# Editing a nanobody against a protein adenylyltransferase

The target is a protein adenylyltransferase, or possibly one domain of it.

Target sequence: MKRLEEIQEILRQKKPILREKFKVKEIGIFGSFVRGEEKDTSDLDILVELERPVGLIKFVGLQNYLSDELGEKVDLVTKSALKPRIKKNILSEVVYI

Starting binder, a 121-residue nanobody: QVQLVESGGGLVQAGGSLRLSCAASGFTSSGYFRRWYRQAPGKEREWVAAINMKGGNTYYADSVKGRFTISRDNAKNTVYLQMNSLKPEDTAVYYCNVYLQDNSGGGYNYWGQGTQVTVSA

This is the structural model for those sequences.
Amino acid sequence: MKRLEEIQEILRQKKPILREKFKVKEIGIFGSFVRGEEKDTSDLDILVELERPVGLIKFVGLQNYLSDELGEKVDLVTKSALKPRIKKNILSEVVYI
Amino acid sequence: QVQLVESGGGLVQAGGSLRLSCAASGFTSSGYFRRWYRQAPGKEREWVAAINMKGGNTYYADSVKGRFTISRDNAKNTVYLQMNSLKPEDTAVYYCNVYLQDNSGGGYNYWGQGTQVTVSA
Repeated sequence: MKRLEEIQEILRQKKPILREKFKVKEIGIFGSFVRGEEKDTSDLDILVELERPVGLIKFVGLQNYLSDELGEKVDLVTKSALKPRIKKNILSEVVYI
Repeated sequence: QVQLVESGGGLVQAGGSLRLSCAASGFTSSGYFRRWYRQAPGKEREWVAAINMKGGNTYYADSVKGRFTISRDNAKNTVYLQMNSLKPEDTAVYYCNVYLQDNSGGGYNYWGQGTQVTVSA
């Protein structure tokens, strides 16, 4: 199922709000949606880089905003939270907006 | 319970137009995103357009921008796809989709039966 283009188009349109309201420097898609392996129950894996570290409330707020705007459950990950062992693999597949 | 029923498909010459409809029922307070997908023989199902019923924002695949328009009628819980300037490569079965979340934090994609669109050269 080719859903990646939908996610890219929605995020492209929301990029100004993400930058201005949520201080997002960079945003990308990774995981099963990029590899074309997504199932009807798959979560959408989103990688973000923020201008500044944020607390839990603001992080959950961004995750909820993305879930609402994408119409899907989003699994949000910050770049700084990536474990070194998996970071290379994720960064090699991520599709930035 | 959840039902999505597509209609309006048919045979049309290249350059022609068709309007698809998707009537939805069986859900009330979620599933504001409605989507059209299509699947040509031997290909993967691919996204065409989406609309957020709550705010009316619309989104289109590059292959259909400027030719297709998605719209809504919230009172009828229905979405439409106006397809103009049709090309043979638009030939496919067109599916309506909604994603509904459950109480456990997960969700499921629901699909209609599809409606055939055939564009002759």

The site is rich in charged residues. It spans the target's N-terminus and first helix (Met1 to Lys14), a loop at Asp40, and the end of a later helix with its adjoining loop (Glu69 to Lys73). Numbering is sequential along each chain and follows no antibody scheme. All structures and binding outcomes here are computed predictions, not measurements.

Each trial edits the working design, meaning the best binder so far, and is compared with it.

## Trial 1

Does the variant with p.Thr58Asn and p.Tyr59Met weaken or strengthen predicted association with the target?

It weakens it greatly. In CDR2, Tyr59 lies against the target's Glu9, Ile10 and Gln13, while Thr58 grazes Gln13. The variant cannot be placed reliably on the target. Losing a broad ring against the helix is a plausible cause, but neither edit is isolated.

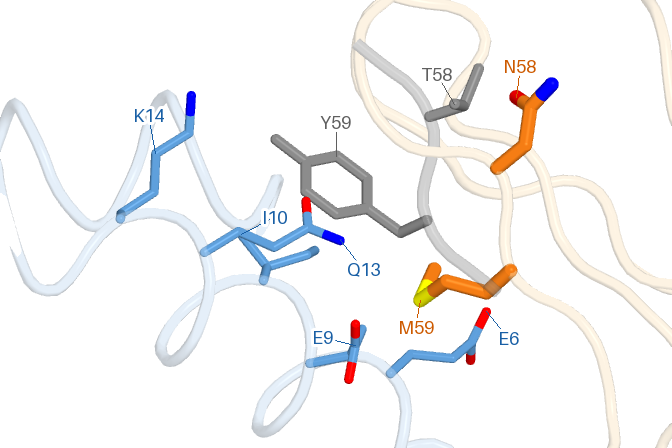
The p.Thr58Asn and p.Tyr59Met edits near target Glu9, Ile10 and Gln13, with old side chains gray, new ones orange and target residues blue. Only one of the repeated predictions is pictured each time, with dashes for its possible hydrogen bonds; the text goes by what most predictions agree on, which may be fewer bonds.

## Trial 2

Would adopting p.Ala50Ser improve the working design's predicted binding?

Yes, and the edit is carried forward. Ala50 in CDR2 scarcely reaches the target's Glu6, whereas serine hydrogen-bonds to it. A small hydroxyl appears to suit this carboxylate, even though the binder's Tyr37, Gly105 and Asn109 each lose a hydrogen bond.

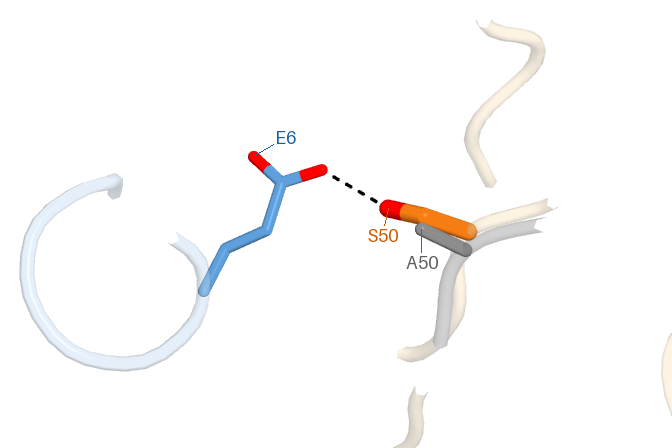
The p.Ala50Ser edit beside target Glu6.

## Trial 3

Are p.Ser50Ile and p.Asn57Asp together favourable or unfavourable for predicted binding?

Strongly unfavourable. No dependable bound arrangement emerges. Isoleucine cannot supply serine's hydrogen bond to the target's Glu6, and aspartate adds charge where Asn57 only brushes the target's Lys14. Either edit could be responsible.

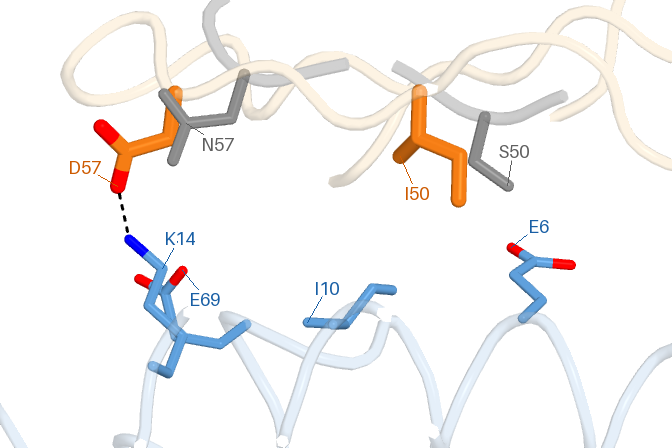
The p.Ser50Ile and p.Asn57Asp edits near target Glu6 and Lys14.

## Trial 4

Consider p.Phe33Arg with p.Gly105Phe. Does the pair raise, lower or preserve modelled binding?

It lowers it sharply. Phe33 in CDR1 covers the target's Ile10, Glu69, Leu70 and Gly71, and Gly105 in CDR3 skims the target's Lys73. The variant's placement is uncertain. Charge may suit that partly nonpolar patch poorly, or the bulk replacing glycine may disturb CDR3.

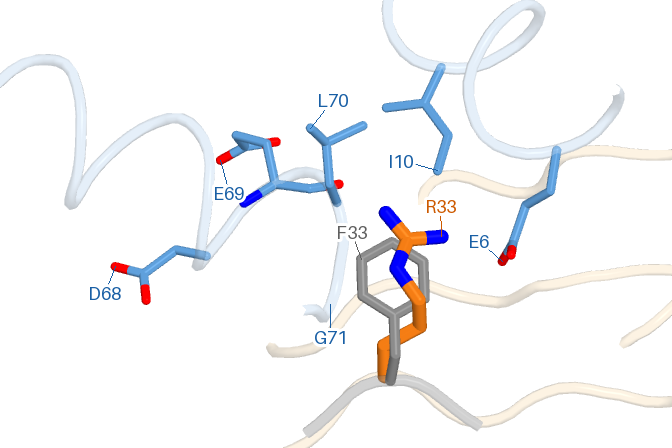
The p.Phe33Arg edit, overlaid on the earlier design's pose, near target Ile10 and Leu70.

## Trial 5

Does p.Phe33Ala weaken or strengthen the computed association?

It weakens it greatly. Of the ring's contacts, alanine keeps only a faint one with the target's Gly71, and the binder's Tyr37 loses its hydrogen bond to the target's Arg3. A methyl group is probably too small to cover this patch.

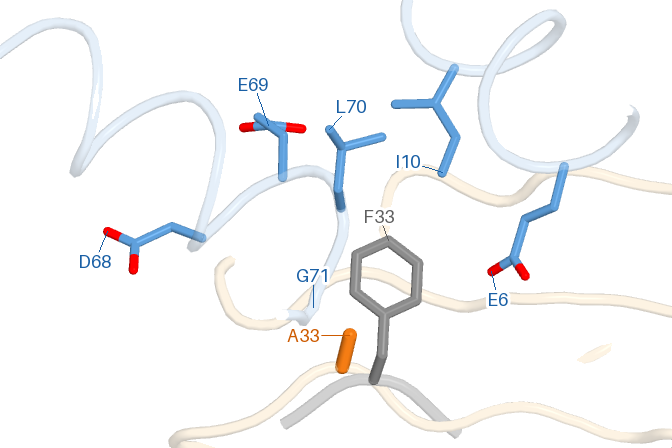
The p.Phe33Ala edit near target Ile10, Leu70 and Gly71.

## Trial 6

Would switching to the variant with p.Asn52Leu and p.Tyr108Ser improve predicted binding?

No, it is a setback. Tyr108 rests against the target's Asp40 and Thr41, while serine hardly reaches Asp40. Binder position 52 stays marginal, near the target's Asp68. The binder's Arg35 and Tyr37 also lose hydrogen bonds, so the cost may be spread across the interface.

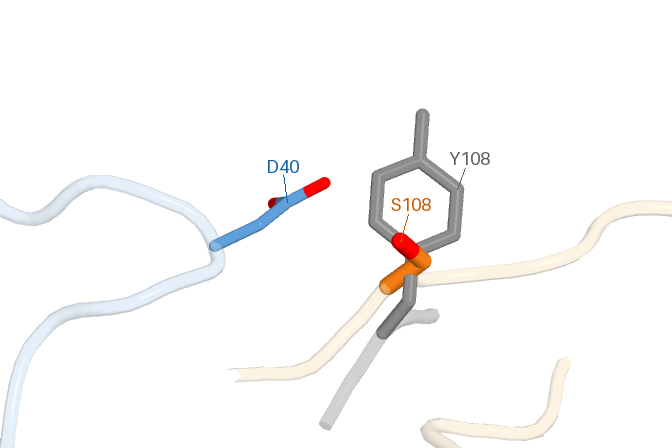
The p.Tyr108Ser edit beside target Asp40, with the old binder overlaid on the new pose.

## Trial 7

Is combining p.Phe33Ile and p.Gly106Ser favourable or unfavourable for modelled binding?

Favourable, and both edits are kept. Ile33 still meets the target's Glu69 and Gly71 but gives up Ile10 and Leu70. Gly106 grazes the target's Lys73, whereas Ser106 has no lasting partner. These contacts do not explain the gain, and neither edit can be credited alone.

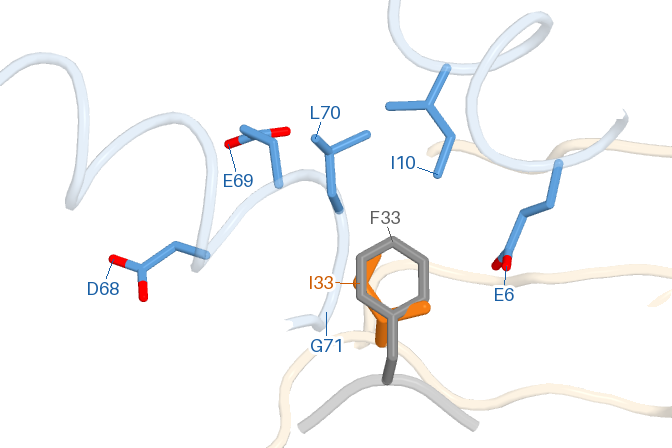
The p.Phe33Ile edit near target Glu69 and Gly71.

## Trial 8

Consider p.Tyr99Arg. Does it raise, lower or preserve predicted binding?

It raises it, and Arg99 joins the working design. In CDR3, tyrosine lies along the target's Gly71 to Lys73 and hydrogen-bonds to the Lys73 backbone. Arginine instead forms salt bridges with the target's Asp40 and Glu72 and hydrogen-bonds to the Asp40 backbone. A long, positive side chain seems well suited to spanning these acidic loop residues.

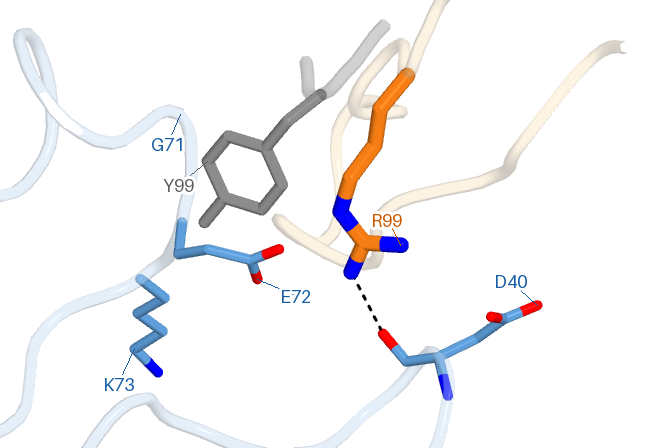
The p.Tyr99Arg edit with target Asp40, Glu72 and Lys73.

## Trial 9

Does p.Tyr59His weaken or strengthen predicted association?

It weakens it severely. Tyrosine covers the target's Glu9, Ile10 and Gln13, but with histidine no convincing complex forms. This single edit shows that Tyr59 matters, probably because a smaller, more polar ring cannot match its fit against the helix.

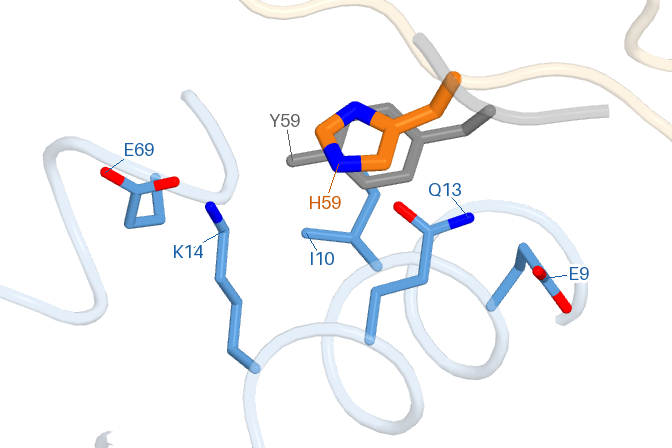
The p.Tyr59His edit near target Glu9, Ile10 and Gln13.

## Trial 10

Would taking up p.Ile33Lys improve modelled binding?

No, it is a step back. Ile33, which now sits against the target's Leu70, gives way to a lysine that hydrogen-bonds to the target's Glu69 backbone. The binder's Tyr37 also loses its bond to the target's Lys2 backbone. Nonpolar contact appears more useful here than a new polar link.

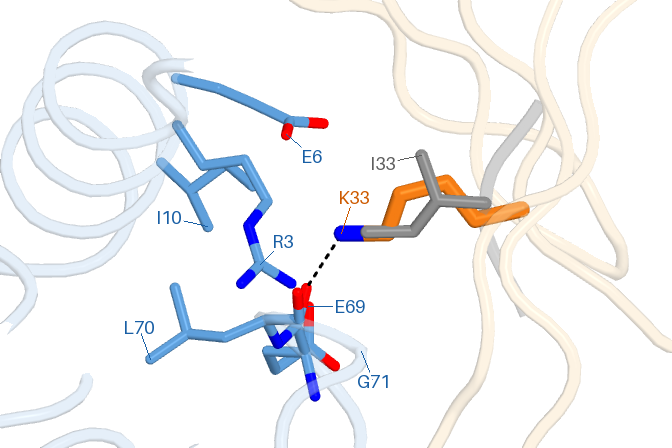
The p.Ile33Lys edit near target Glu69 and Leu70.

## Trial 11

Are p.Ser50Ala and p.Arg99Phe together favourable or unfavourable for computed binding?

Very unfavourable. Ala50 loses the hydrogen bond to the target's Glu6. Phe99 lies along the target's Gly71 to Lys73 but cannot form the salt bridges to Asp40 and Glu72. Each edit removes chemistry that helps in an earlier trial, so both probably contribute.

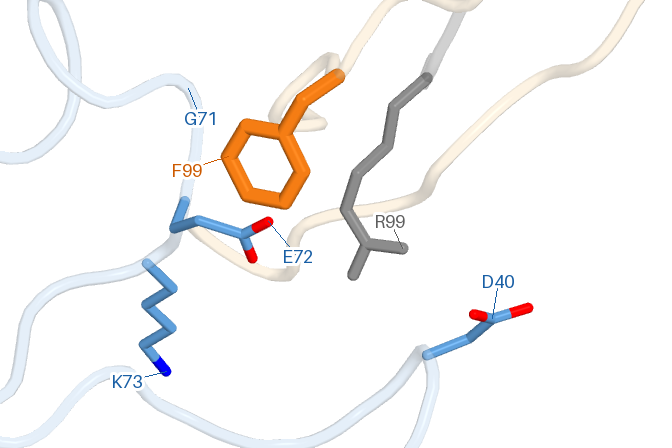
The p.Arg99Phe edit with target Asp40, Gly71 and Glu72.

## Trial 12

Consider p.Ile33Leu with p.Gln101Phe. Do they raise, lower or preserve predicted binding?

They raise it, and both are carried forward. Gln101 only skims the target's Lys73, whereas Phe101 settles against Gly71 and Glu72. Leu33 trades isoleucine's firm contact with the target's Leu70 for light contacts around that patch. The new ring may supply the gain, although the edits arrive together.

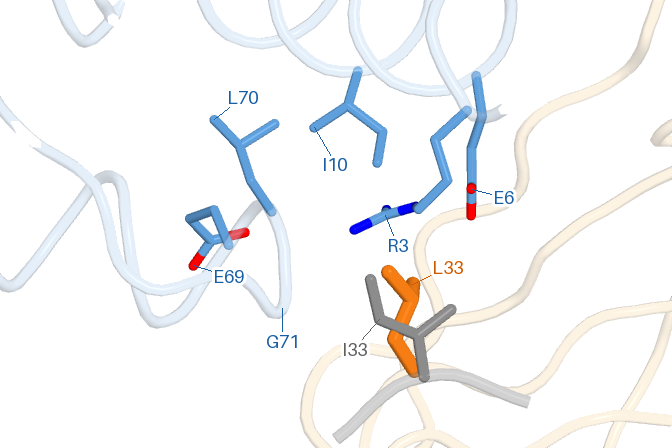
The p.Ile33Leu edit near target Ile10, Leu70 and Gly71.

## Trial 13

Does p.Asn109Arg weaken or strengthen the modelled association?

It weakens it greatly. Asn109 hydrogen-bonds to the target's Asp40. Arginine forms salt bridges with the target's Asp40 and Glu72 but also approaches its positive Arg3. Repulsion there, or competition with the binder's Arg99 for the same acids, may outweigh the new bridges.

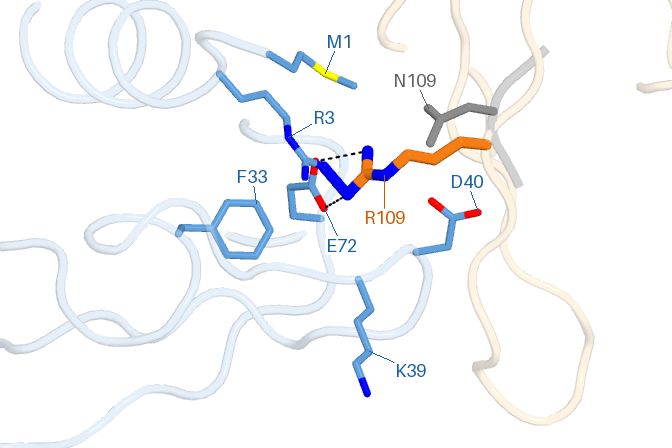
The p.Asn109Arg edit with target Arg3, Asp40 and Glu72.

## Trial 14

Would the variant with p.Thr58Val and p.Phe101Ser improve on the working design's predicted binding?

No, it is a setback. Val58 keeps threonine's hydrogen bond to the target's Gln13, which is made through the binder's backbone. Ser101 loses the ring's contact with the target's Gly71 and Glu72 and finds no steady replacement, making it the likelier cause.

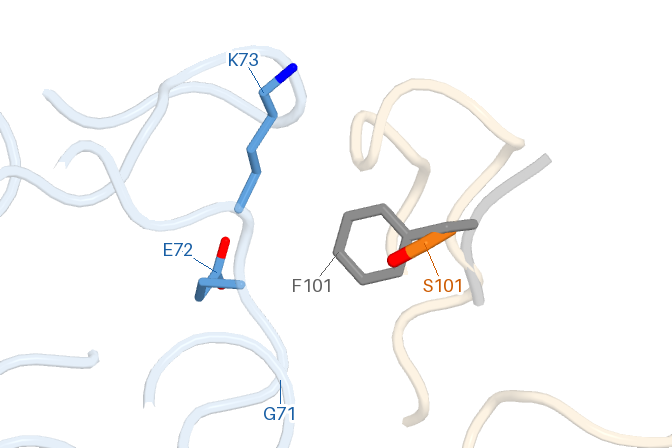
The p.Phe101Ser edit near target Gly71 and Glu72.

## Trial 15

Is pairing p.Leu33Tyr with p.Phe101Ser favourable or unfavourable for predicted binding?

Strongly unfavourable. Tyr33 presses more closely than leucine on the target's Ile10 and Glu69 to Gly71, and hydrogen-bonds to the Glu69 backbone. Ser101 again loses contact. The drop exceeds that in trial 14, suggesting that tyrosine carries its own cost, though its added contacts do not show why.

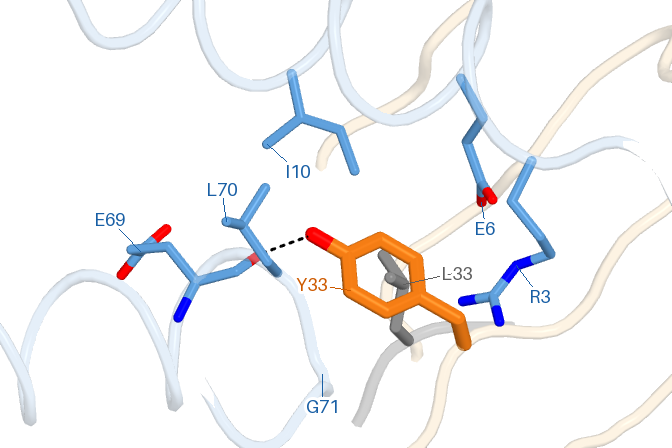
The p.Leu33Tyr edit near target Ile10, Glu69 and Leu70.

## Trial 16

Consider p.Arg35Met with p.Asn52Ile. Do they raise, lower or preserve computed binding?

They lower it steeply. Arg35 in CDR1 forms a salt bridge with the target's Glu6, while Asn52 merely brushes the target's Glu69. The variant has no trustworthy placement. Losing the bridge is a reasonable explanation, but a cost from Ile52 cannot be excluded.

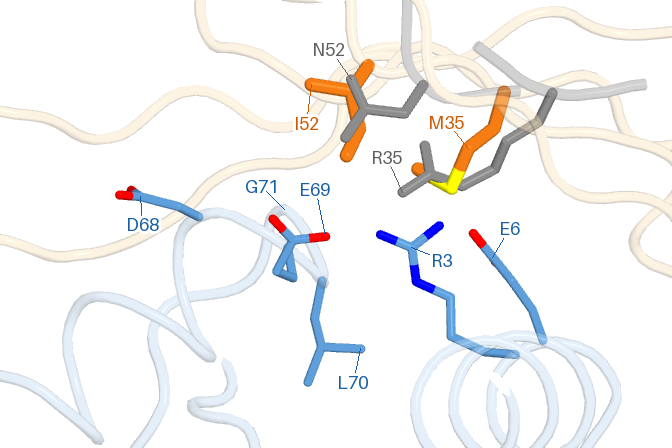
The p.Arg35Met and p.Asn52Ile edits near target Glu6 and Glu69.

## Trial 17

Does the variant with p.Arg35Thr and p.Asn52Arg weaken or strengthen predicted association?

It weakens it greatly. Thr35 replaces the salt bridge to the target's Glu6 with a hydrogen bond, and Arg52 gains bonds to the target's backbone at Asp68 and Glu69. These apparently cannot substitute for Arg35, although every variant that replaces Asn52 also fares worse.

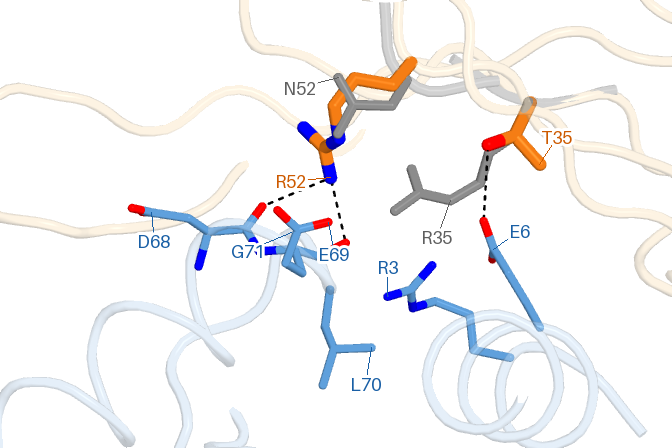
The p.Arg35Thr and p.Asn52Arg edits near target Glu6, Asp68 and Glu69.

## Trial 18

Would adopting p.Thr58Leu and p.Phe101Leu improve modelled binding?

No, it is a lateral change, and the working design stands. Leu58 retains the backbone bond to the target's Gln13. Leu101 keeps contact with the target's Glu72 but not Gly71. Since leucine seems tolerated where serine does not, nonpolar bulk may matter more than aromaticity.

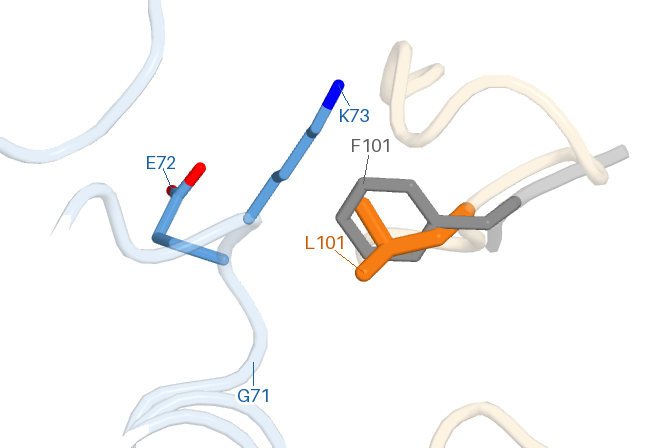
The p.Phe101Leu edit near target Gly71 and Glu72.

## What this target wants from a binder

The best design comes from trial 12, and its predicted binding is far better than that of the start. It carries p.Phe33Leu, p.Ala50Ser, p.Tyr99Arg, p.Gln101Phe and p.Gly106Ser.

Final sequence: QVQLVESGGGLVQAGGSLRLSCAASGFTSSGYLRRWYRQAPGKEREWVASINMKGGNTYYADSVKGRFTISRDNAKNTVYLQMNSLKPEDTAVYYCNVRLFDNSGSGYNYWGQGTQVTVSA

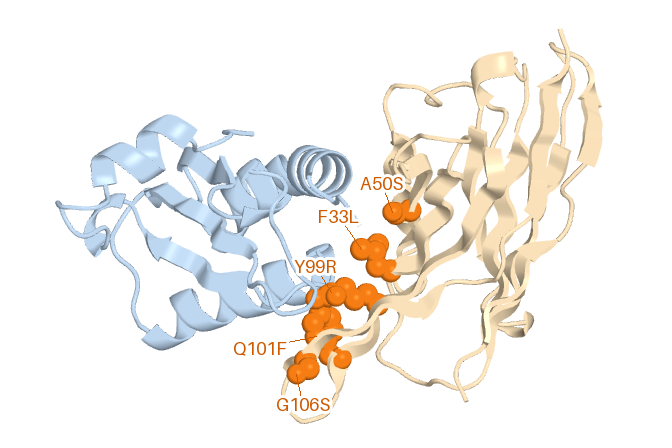
The final complex, with the target pale blue, the binder pale orange and side chains that differ from the start as orange spheres.

Along the target's first helix, the predictions favour tyrosine at binder position 59 and a small hydrogen-bonding serine at 50. Ser50 shares the target's Glu6 with the binder's Arg35, whose importance is inferred from paired edits. The binder's framework adds Trp47 against this helix, a salt bridge from Lys65 to the target's Glu9, and Tyr37 and Trp111 against the target's Met1, though no trial tests these.

Toward the target's Asp40 and Glu69 to Glu72, the predictions favour arginine at binder position 99, neutral asparagine at 109, a medium-sized nonpolar side chain at 33, and phenylalanine or leucine at 101. The last two preferences rest largely on paired edits. Binder position 58 bonds through its backbone and looks more tolerant.

The predictions argue against histidine at binder position 59, alanine or positive charge at 33, and arginine at 109. Paired edits also caution against replacing Arg35 or Asn52, shrinking Phe101 or Tyr108 to serine, and placing tyrosine at 33. Extra hydrogen bonds and salt bridges do not by themselves improve predicted binding, so each needs weighing against nearby charges and the contacts it displaces.